User: The target is an mRNA interferase from unclassified Bacteroidota, possibly a single domain of it.

Target sequence: MSESAPQPRRGDIWFAQHSPTRGREQRGDRPCLVVSHDLFNTGPADLVVACPMTTTERGVRWHVEITPPEANLDQRGFVMSEAVRSMAKGRFRRRVGAIEAGTMDRVEERLRILLDV

Starting minibinder: NEMEEDIEKIAEIIREVMGGEAARKFREELRKAKDGQKILQVIVAFALEALKRIKDEKLKQELANALQRVVVELAKEEEE

In silico complex, binder last:
């Protein structure tokens, strides 16, 4: 009997269900990185803001690579900063781990400079 | 509309915390944004920096609340 569900926190990587957008862009549970502040994350709307991750290396400079053993990853992954989106907490299935502060700094940098490019 | 009011609250907090140049850039980038994804990118990029700089807990909570309301509205449009 659990009185509360785990709550995604800033810096966490979770497997989460991606709903299809219009079309077949992503299917099944995929990892994502929570980037929203914990004051946002604990708010009443049951939403977080997260960047999806992919295992496909595309060479895009806005992606941030994370390699095992960081965040308890099993294989190399790429945070897609340009794909940041809101996600309902109900989509979150399993916490994978948490990234290091330096990695979050790189993700934040990508988010900031998207506005100039 | 109500989302525009929340965005103006966010912009004023950005001006107070990060200065007039940052607030002007925020408004400019929002004016260019043509869909909810781009709007979210702009808001998150500026809000993450503002939240790091705010020392006043009431102001920090006020920013977080306004952000959540805007993100909720953006999420409703995405579900349609």
């Amino acid at each position: 009997m659990s009185e509360s569900a785990p709550q995604p926190r800033r810096g966490d990587i979770w497997f989460a269900q991606h709903s299809p957008t219009r079309g077949r862009e992503q299917r099944g549970d995929r990892p994502c990185l929570v980037v929203s502040h914990d004051l946002f994350n604990t708010g009443p709307a049951d939403l977080v803001v997260a960047c999806p991750m992919t295992t496909t290396e595309r060479g895009v400079r806005w992606h941030v690579e994370i390699t095992p053993p960081e965040a308890n990853l099993d294989q190399r992954g790429f945070v897609m900063s340009e794909a940041v989106r809101s996600m309902a907490k109900g989509r979150f299935r399993r916490r994978v781990g948490a990234i290091e502060a330096g990695t979050m700094d790189r993700v934040e940098e990508r988010l900031r400079i998207l506005l100039d490019v | 509309n109500e989302m525009e009011e929340d965005i103006e609250k966010i912009a004023e907090i950005i001006r107070e915390v990060m200065g007039g140049e940052a607030a002007r850039k925020f408004r400019e980038e929002l004016r260019k944004a043509k869909d909810g994804q781009k709007i979210l990118q702009v808001i998150v990029a500026f809000a993450l920096e503002a939240l790091k700089r705010i020392k006043d807990e009431k102001l920090k909570q006020e920013l977080a609340n306004a952000l959540q309301r805007v993100v909720v509205e953006l999420a409703k449009e995405e579900e349609e």

Reply: Every structure and binding outcome discussed here is a computational prediction, with no measurement behind it.

User: What does K60E do to the binder?

Reply: Predicted affinity falls sharply, so the starting design stays. K60, in the binder's fourth helix, rests against target L39. Glutamate keeps that contact and adds a hydrogen bond to target H37, so the contacts don't explain the loss. A negative charge may be poorly tolerated here.

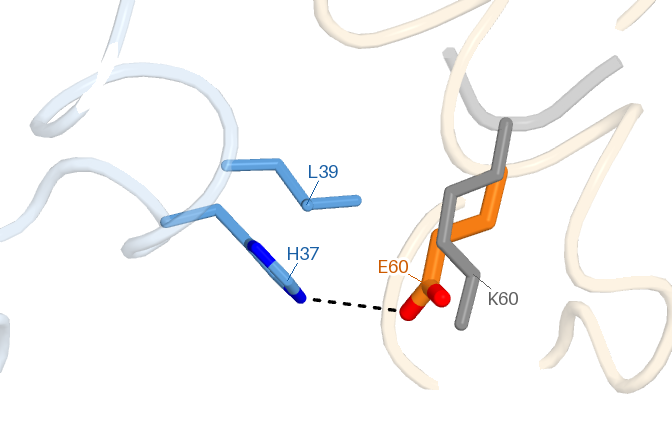
Binder mutation K60E beside target H37 and L39, with the old side chain in gray, the new one in orange and target residues in blue. The close-ups each come from a single predicted structure, whose polar contacts are dashed; the discussion ignores those that don't recur across predictions.

User: What about E29K, in the second helix?

Reply: This variant is expected to be a stronger binder and becomes the best design so far. The glutamate lies against target L115, whereas lysine hydrogen-bonds to that residue's backbone and reaches target V117. Binder F46 shifts from L115 to V117, and binder L48 gains contact with target E108. The target's chain ends here, with the acidic D116 close by, so a positive side chain plausibly fits better than a negative one.

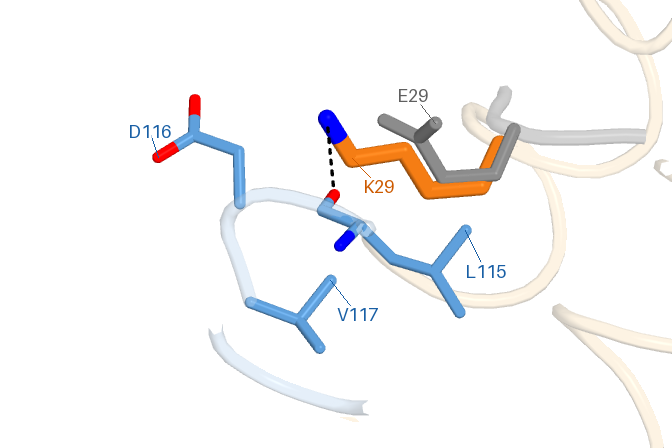
E29K with target L115, D116 and V117.

User: And adding V42K to that?

Reply: It is predicted to destabilize the complex severely and is dropped. V42, in the binder's third helix, makes a hydrophobic contact with target L115. Lysine trades this for a hydrogen bond to the backbone of target L114. Despite some new contacts nearby, binder Q37 loses its bond to the target E82 backbone and binder K29 leaves target V117. The likely cost is placing a charge where a small nonpolar group sits well.

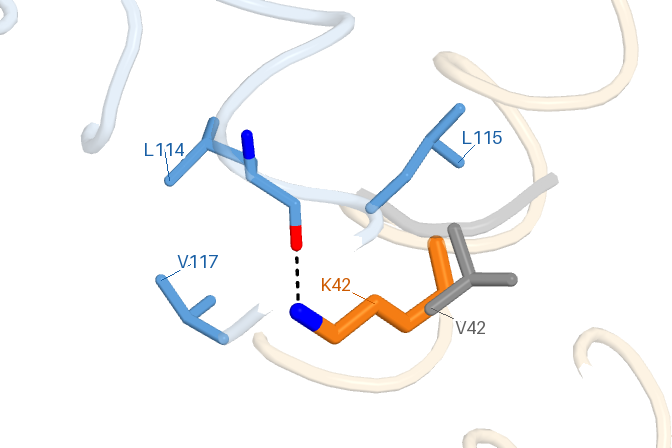
V42K with target L114, L115 and V117.

User: How does Q68E fare?

Reply: Predicted binding is much weaker, so Q68 stays. From the fourth helix, this glutamine hydrogen-bonds to the backbone of target F40 and nestles against target F40, G43 and A45. Glutamate bonds to the A45 backbone instead, and touches P44 in place of G43. The two side chains are similar in shape, but glutamate cannot donate a hydrogen bond to a backbone carbonyl, and its charge may be costly to bury against this loop.

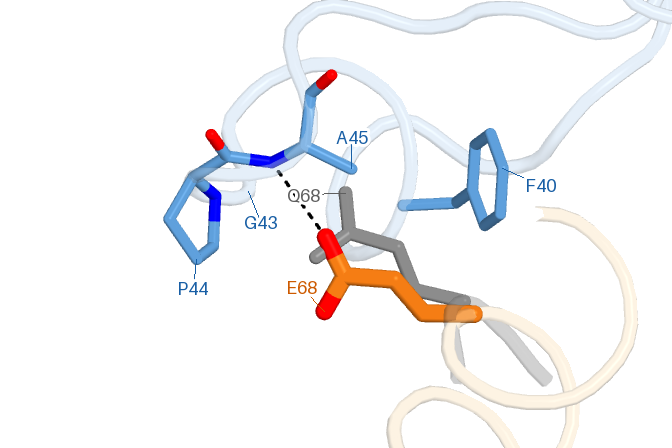
Q68E with target F40, G43, P44 and A45.

User: What happens with Q61K+Q68A?

Reply: Predicted affinity drops steeply, and neither mutation is kept. The binder can no longer be placed reliably on the target, so there are no new contacts to interpret. Binder Q61 only grazes target L39, while Q68 bonds to the target F40 backbone and fits against the following loop. That makes Q68A the likelier cause, though this pair cannot separate the two.

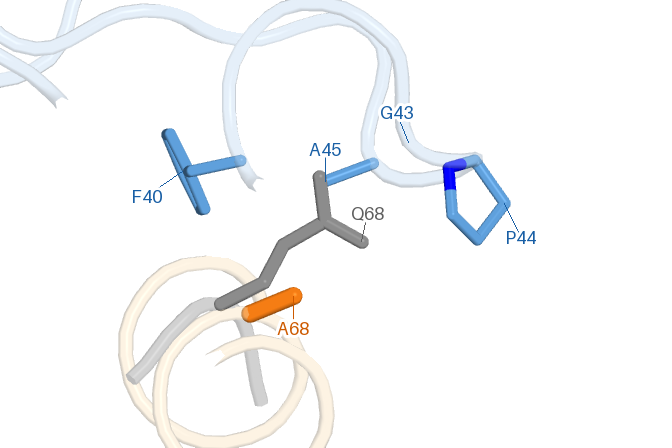
Q68A with target F40, G43, P44 and A45.

User: What about V44L+A45V, in the third helix?

Reply: Together they are predicted to strengthen binding, and this variant is now the best design so far. Both original residues touch target L111. The leucine reaches target V49 instead, while the valine meets both L111 and L115. Binder K29 also gains a bond to the target D116 backbone and binder L48 meets target S36, although binder V71 loses target V49. Slightly larger nonpolar side chains probably fill this hydrophobic surface better, but neither mutation can be credited alone.

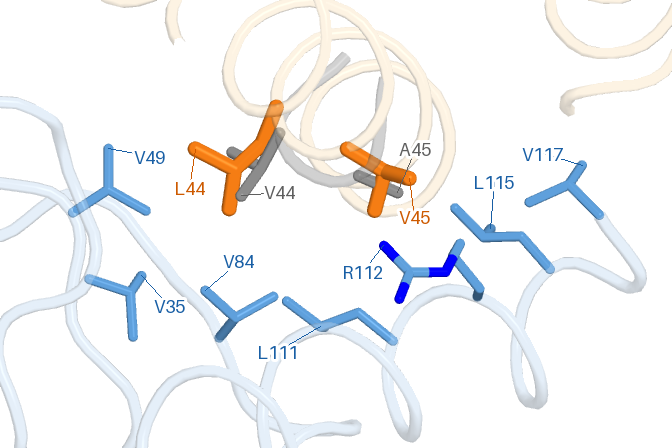
V44L+A45V with surrounding target residues, including V49, L111 and L115.

User: And L40F+Q41L on top of those?

Reply: The pair is predicted to stabilize the complex further, so both carry forward into the best design so far. At binder position 40, phenylalanine keeps leucine's contacts with target V49 and R85 and adds V84. At 41, glutamine's contact with target V84 and its bond to the target E82 backbone give way to a leucine lying against L114 and L115. Binder L44 also gains target V84, and binder K29 and F46 gain target L115. More complete hydrophobic burial seems to outweigh the lost hydrogen bond, though each mutation's share is unknown.

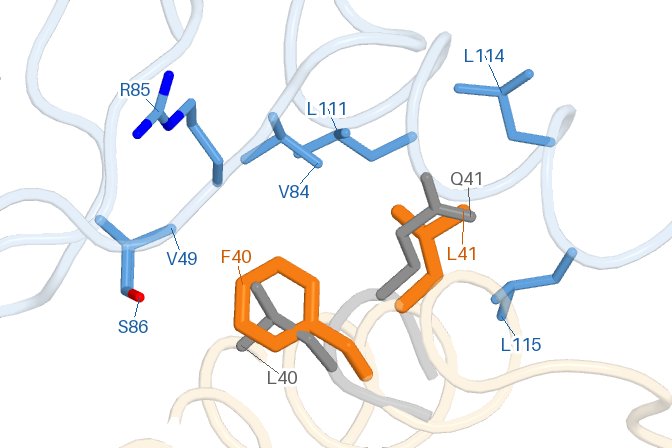
L40F+Q41L with nearby target residues, including V49, V84, R85, L114 and L115.

User: What does L51F do?

Reply: Predicted affinity is about the same, and L51 is retained. Either side chain leans on target H37 from the third helix, so the ring finds no additional partner. Binder L48 loses target S36, while binder K52 moves away from the similarly charged target R10. Those small shifts may offset each other.

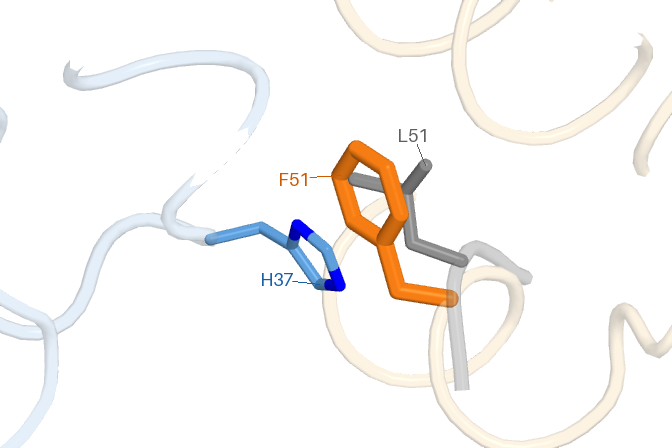
L51F with target H37.

User: How about F40V in the binder?

Reply: This is expected to be a far weaker binder, so the phenylalanine stays. Its ring spans target V49, V84 and R85, but valine reaches only V49. Binder L44 also loses target V84, and binder K38 loses target L115. A short, branched side chain probably leaves this part of the interface underfilled.

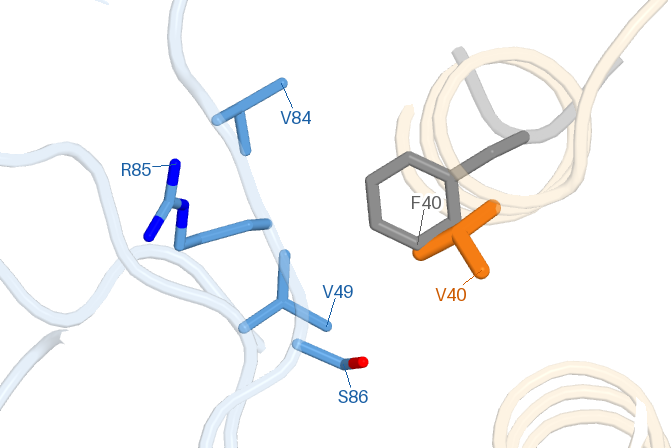
Binder F40V with target V49, V84, R85 and S86.

User: What comes of G20K+G36L?

Reply: Predicted binding hardly changes, and the pair is not adopted. These positions, in the binder's second and third helices, make no lasting contact with the target before or after mutation. That fits the lack of effect.

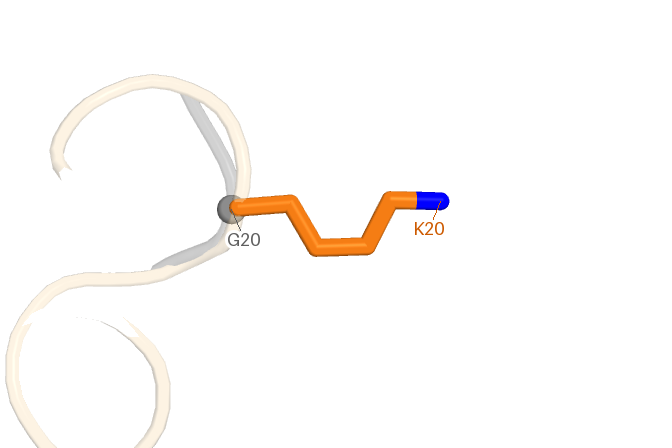
G20K, with no target residue close enough to be drawn.

User: And E49R+Q68S?

Reply: The combination is predicted to weaken binding greatly and is set aside. No dependable bound arrangement emerges, so only the old contacts offer clues. Binder E49, in the third helix, forms a salt bridge with target R112, and binder Q68 by now bonds to the backbones of both target F40 and A45. Arginine cannot make that bridge, and serine is probably too short to replace glutamine. Either could contribute.

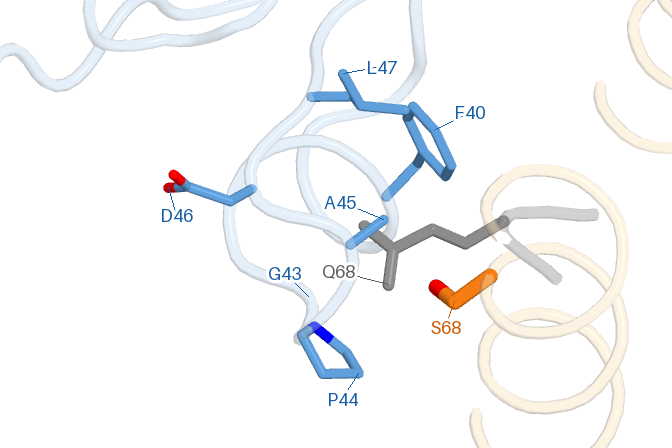
Q68S with target F40 and residues G43 through L47.

User: What does E49R do by itself?

Reply: Predicted affinity falls, though less than with the pair, and E49 is kept. The arginine still touches target R112, but the salt bridge is gone and two positive groups now sit together, which probably explains the decline. Binder F46 also loses target L115. The milder result suggests that Q68S adds damage of its own in the double mutant.

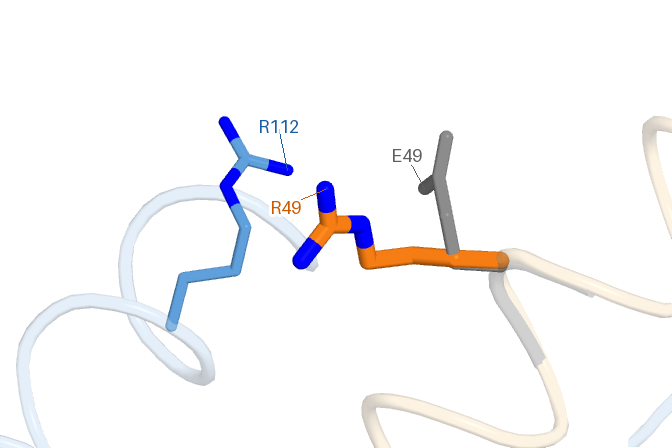
E49R with target R112.

User: What about Q68L?

Reply: Predicted binding is far weaker, so the best design so far stands. The binder again has no reliable placement on the target. Leucine offers roughly glutamine's bulk, but its side chain cannot hydrogen-bond to the backbone of target F40 or A45. Taken with Q68E, this suggests that the site needs a neutral amide able to both donate and accept hydrogen bonds.

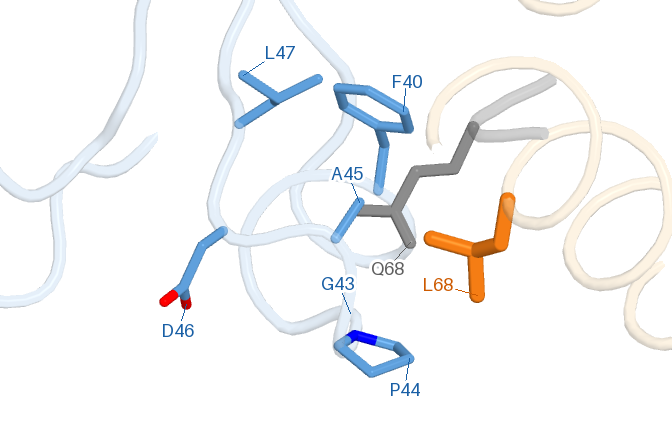
Q68L with target F40 and residues G43 through L47.

User: How does the binder respond to K38R+F40L?

Reply: Predicted affinity stays roughly level, and neither mutation is carried forward. K38, in the third helix, touches target L115 and bonds to the target V117 backbone, while arginine bonds to the L114 backbone instead. Leucine at 40 holds target V49 and R85 but gives up V84. Binder K25 gains target V117, as binder K29, L44 and F46 each lose a contact. Leucine thus seems adequate where valine is not, perhaps because it still reaches R85, although K38R could be masking a cost.

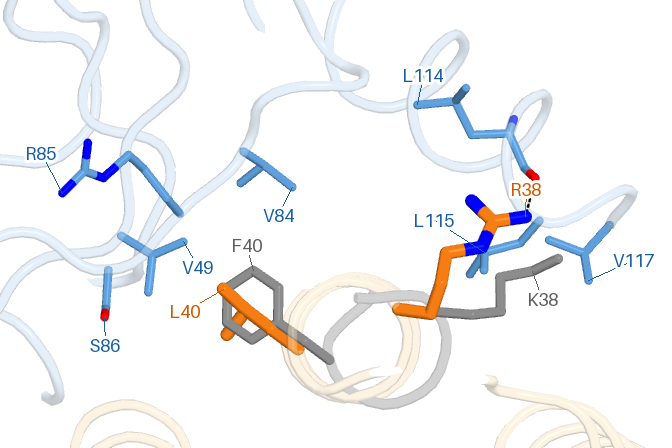
K38R+F40L with nearby target residues, including V49, V84, R85, L114, L115 and V117.

User: And K60A?

Reply: It leaves predicted binding essentially unchanged, so K60 remains. Alanine only brushes target L39, where lysine makes fuller contact, and binder L44 loses target V84. The lysine therefore seems dispensable. Although the earlier K60E sits in a different background, its large predicted loss more likely reflects adding an acid than removing the lysine.

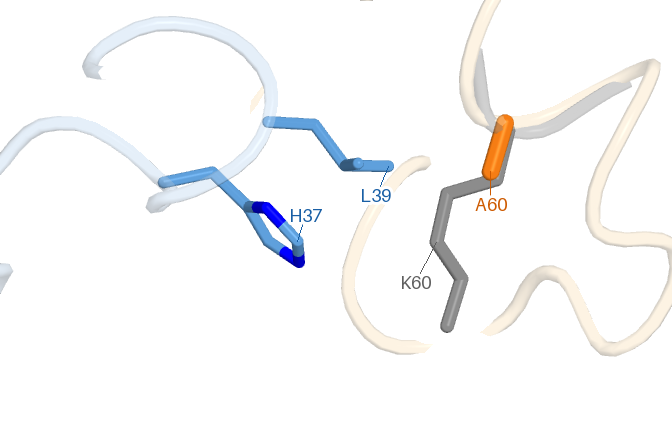
K60A with target H37 and L39.

User: What about E5R, in the first helix?

Reply: The variant is expected to bind about as well as the best design so far and is not kept. Neither side chain is in steady contact with the target, so the charge reversal presumably has little to act on.

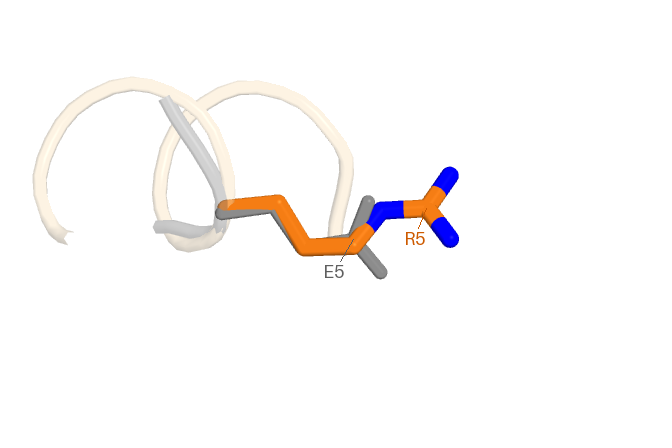
E5R, with no target residue near enough to be shown.

User: What does L51F+K76E do?

Reply: There is no appreciable shift in predicted affinity, and the pair is left out. Phenylalanine again takes leucine's place against target H37, with the same changes around binder L48 and K52 as for L51F alone. Position 76, in the fourth helix, has no consistent target partner as lysine or glutamate, so K76E appears neutral too.

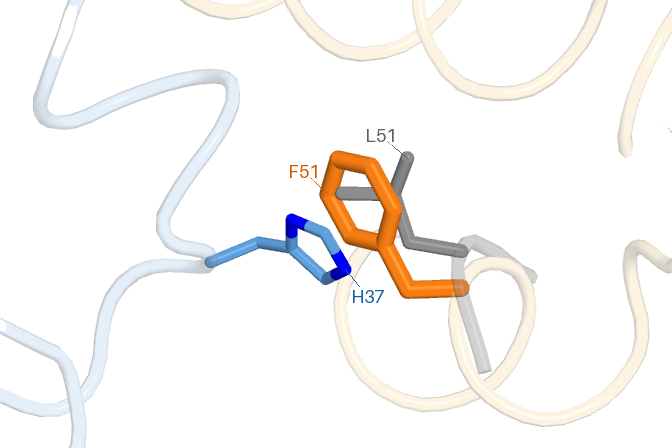
L51F with target H37.

User: Which design is best overall?

Reply: It is the one carrying E29K+L40F+Q41L+V44L+A45V. It is expected to be a much stronger binder than the starting design, and its interface is predicted with confidence.

Final sequence: NEMEEDIEKIAEIIREVMGGEAARKFREKLRKAKDGQKIFLVILVFALEALKRIKDEKLKQELANALQRVVVELAKEEEE

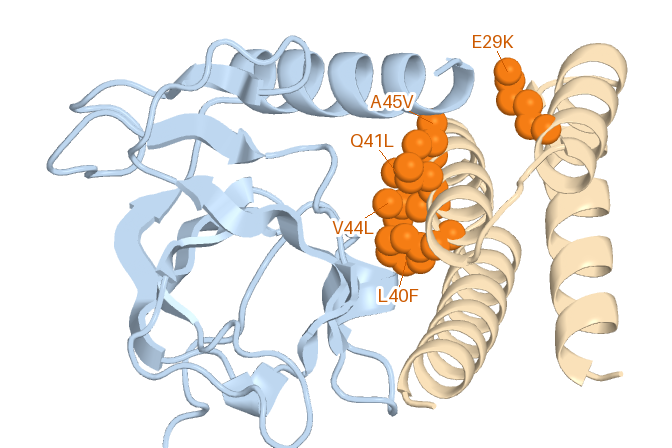
The whole final complex, with the target in pale blue, the binder in pale orange and side chains that differ from the start as orange spheres.

User: What does this target want from a binder?

Reply: The predictions favor a well-filled hydrophobic face on the binder's third helix. Binder L41, V42, V45 and F46 gather around target L115, while binder F40 and L44 cover target V49 and V84. Position 40 appears to need a large nonpolar side chain that also reaches target R85. In the fourth helix, binder L67 and V71 lie against target F40.

Around this core, they favor specific polar partners: glutamine at binder position 68 for the backbone of target F40 and A45, lysine at 29 near target D116, and glutamate at 49 opposite target R112. Every variant that replaces Q68 has much weaker predicted binding.

The other changes to avoid are lysine at binder position 42, valine at 40, arginine at 49 and glutamate at 60. Position 51 accepts leucine or phenylalanine, and the mutations tried away from the interface, at 5, 20, 36 and 76, bring no predicted gain.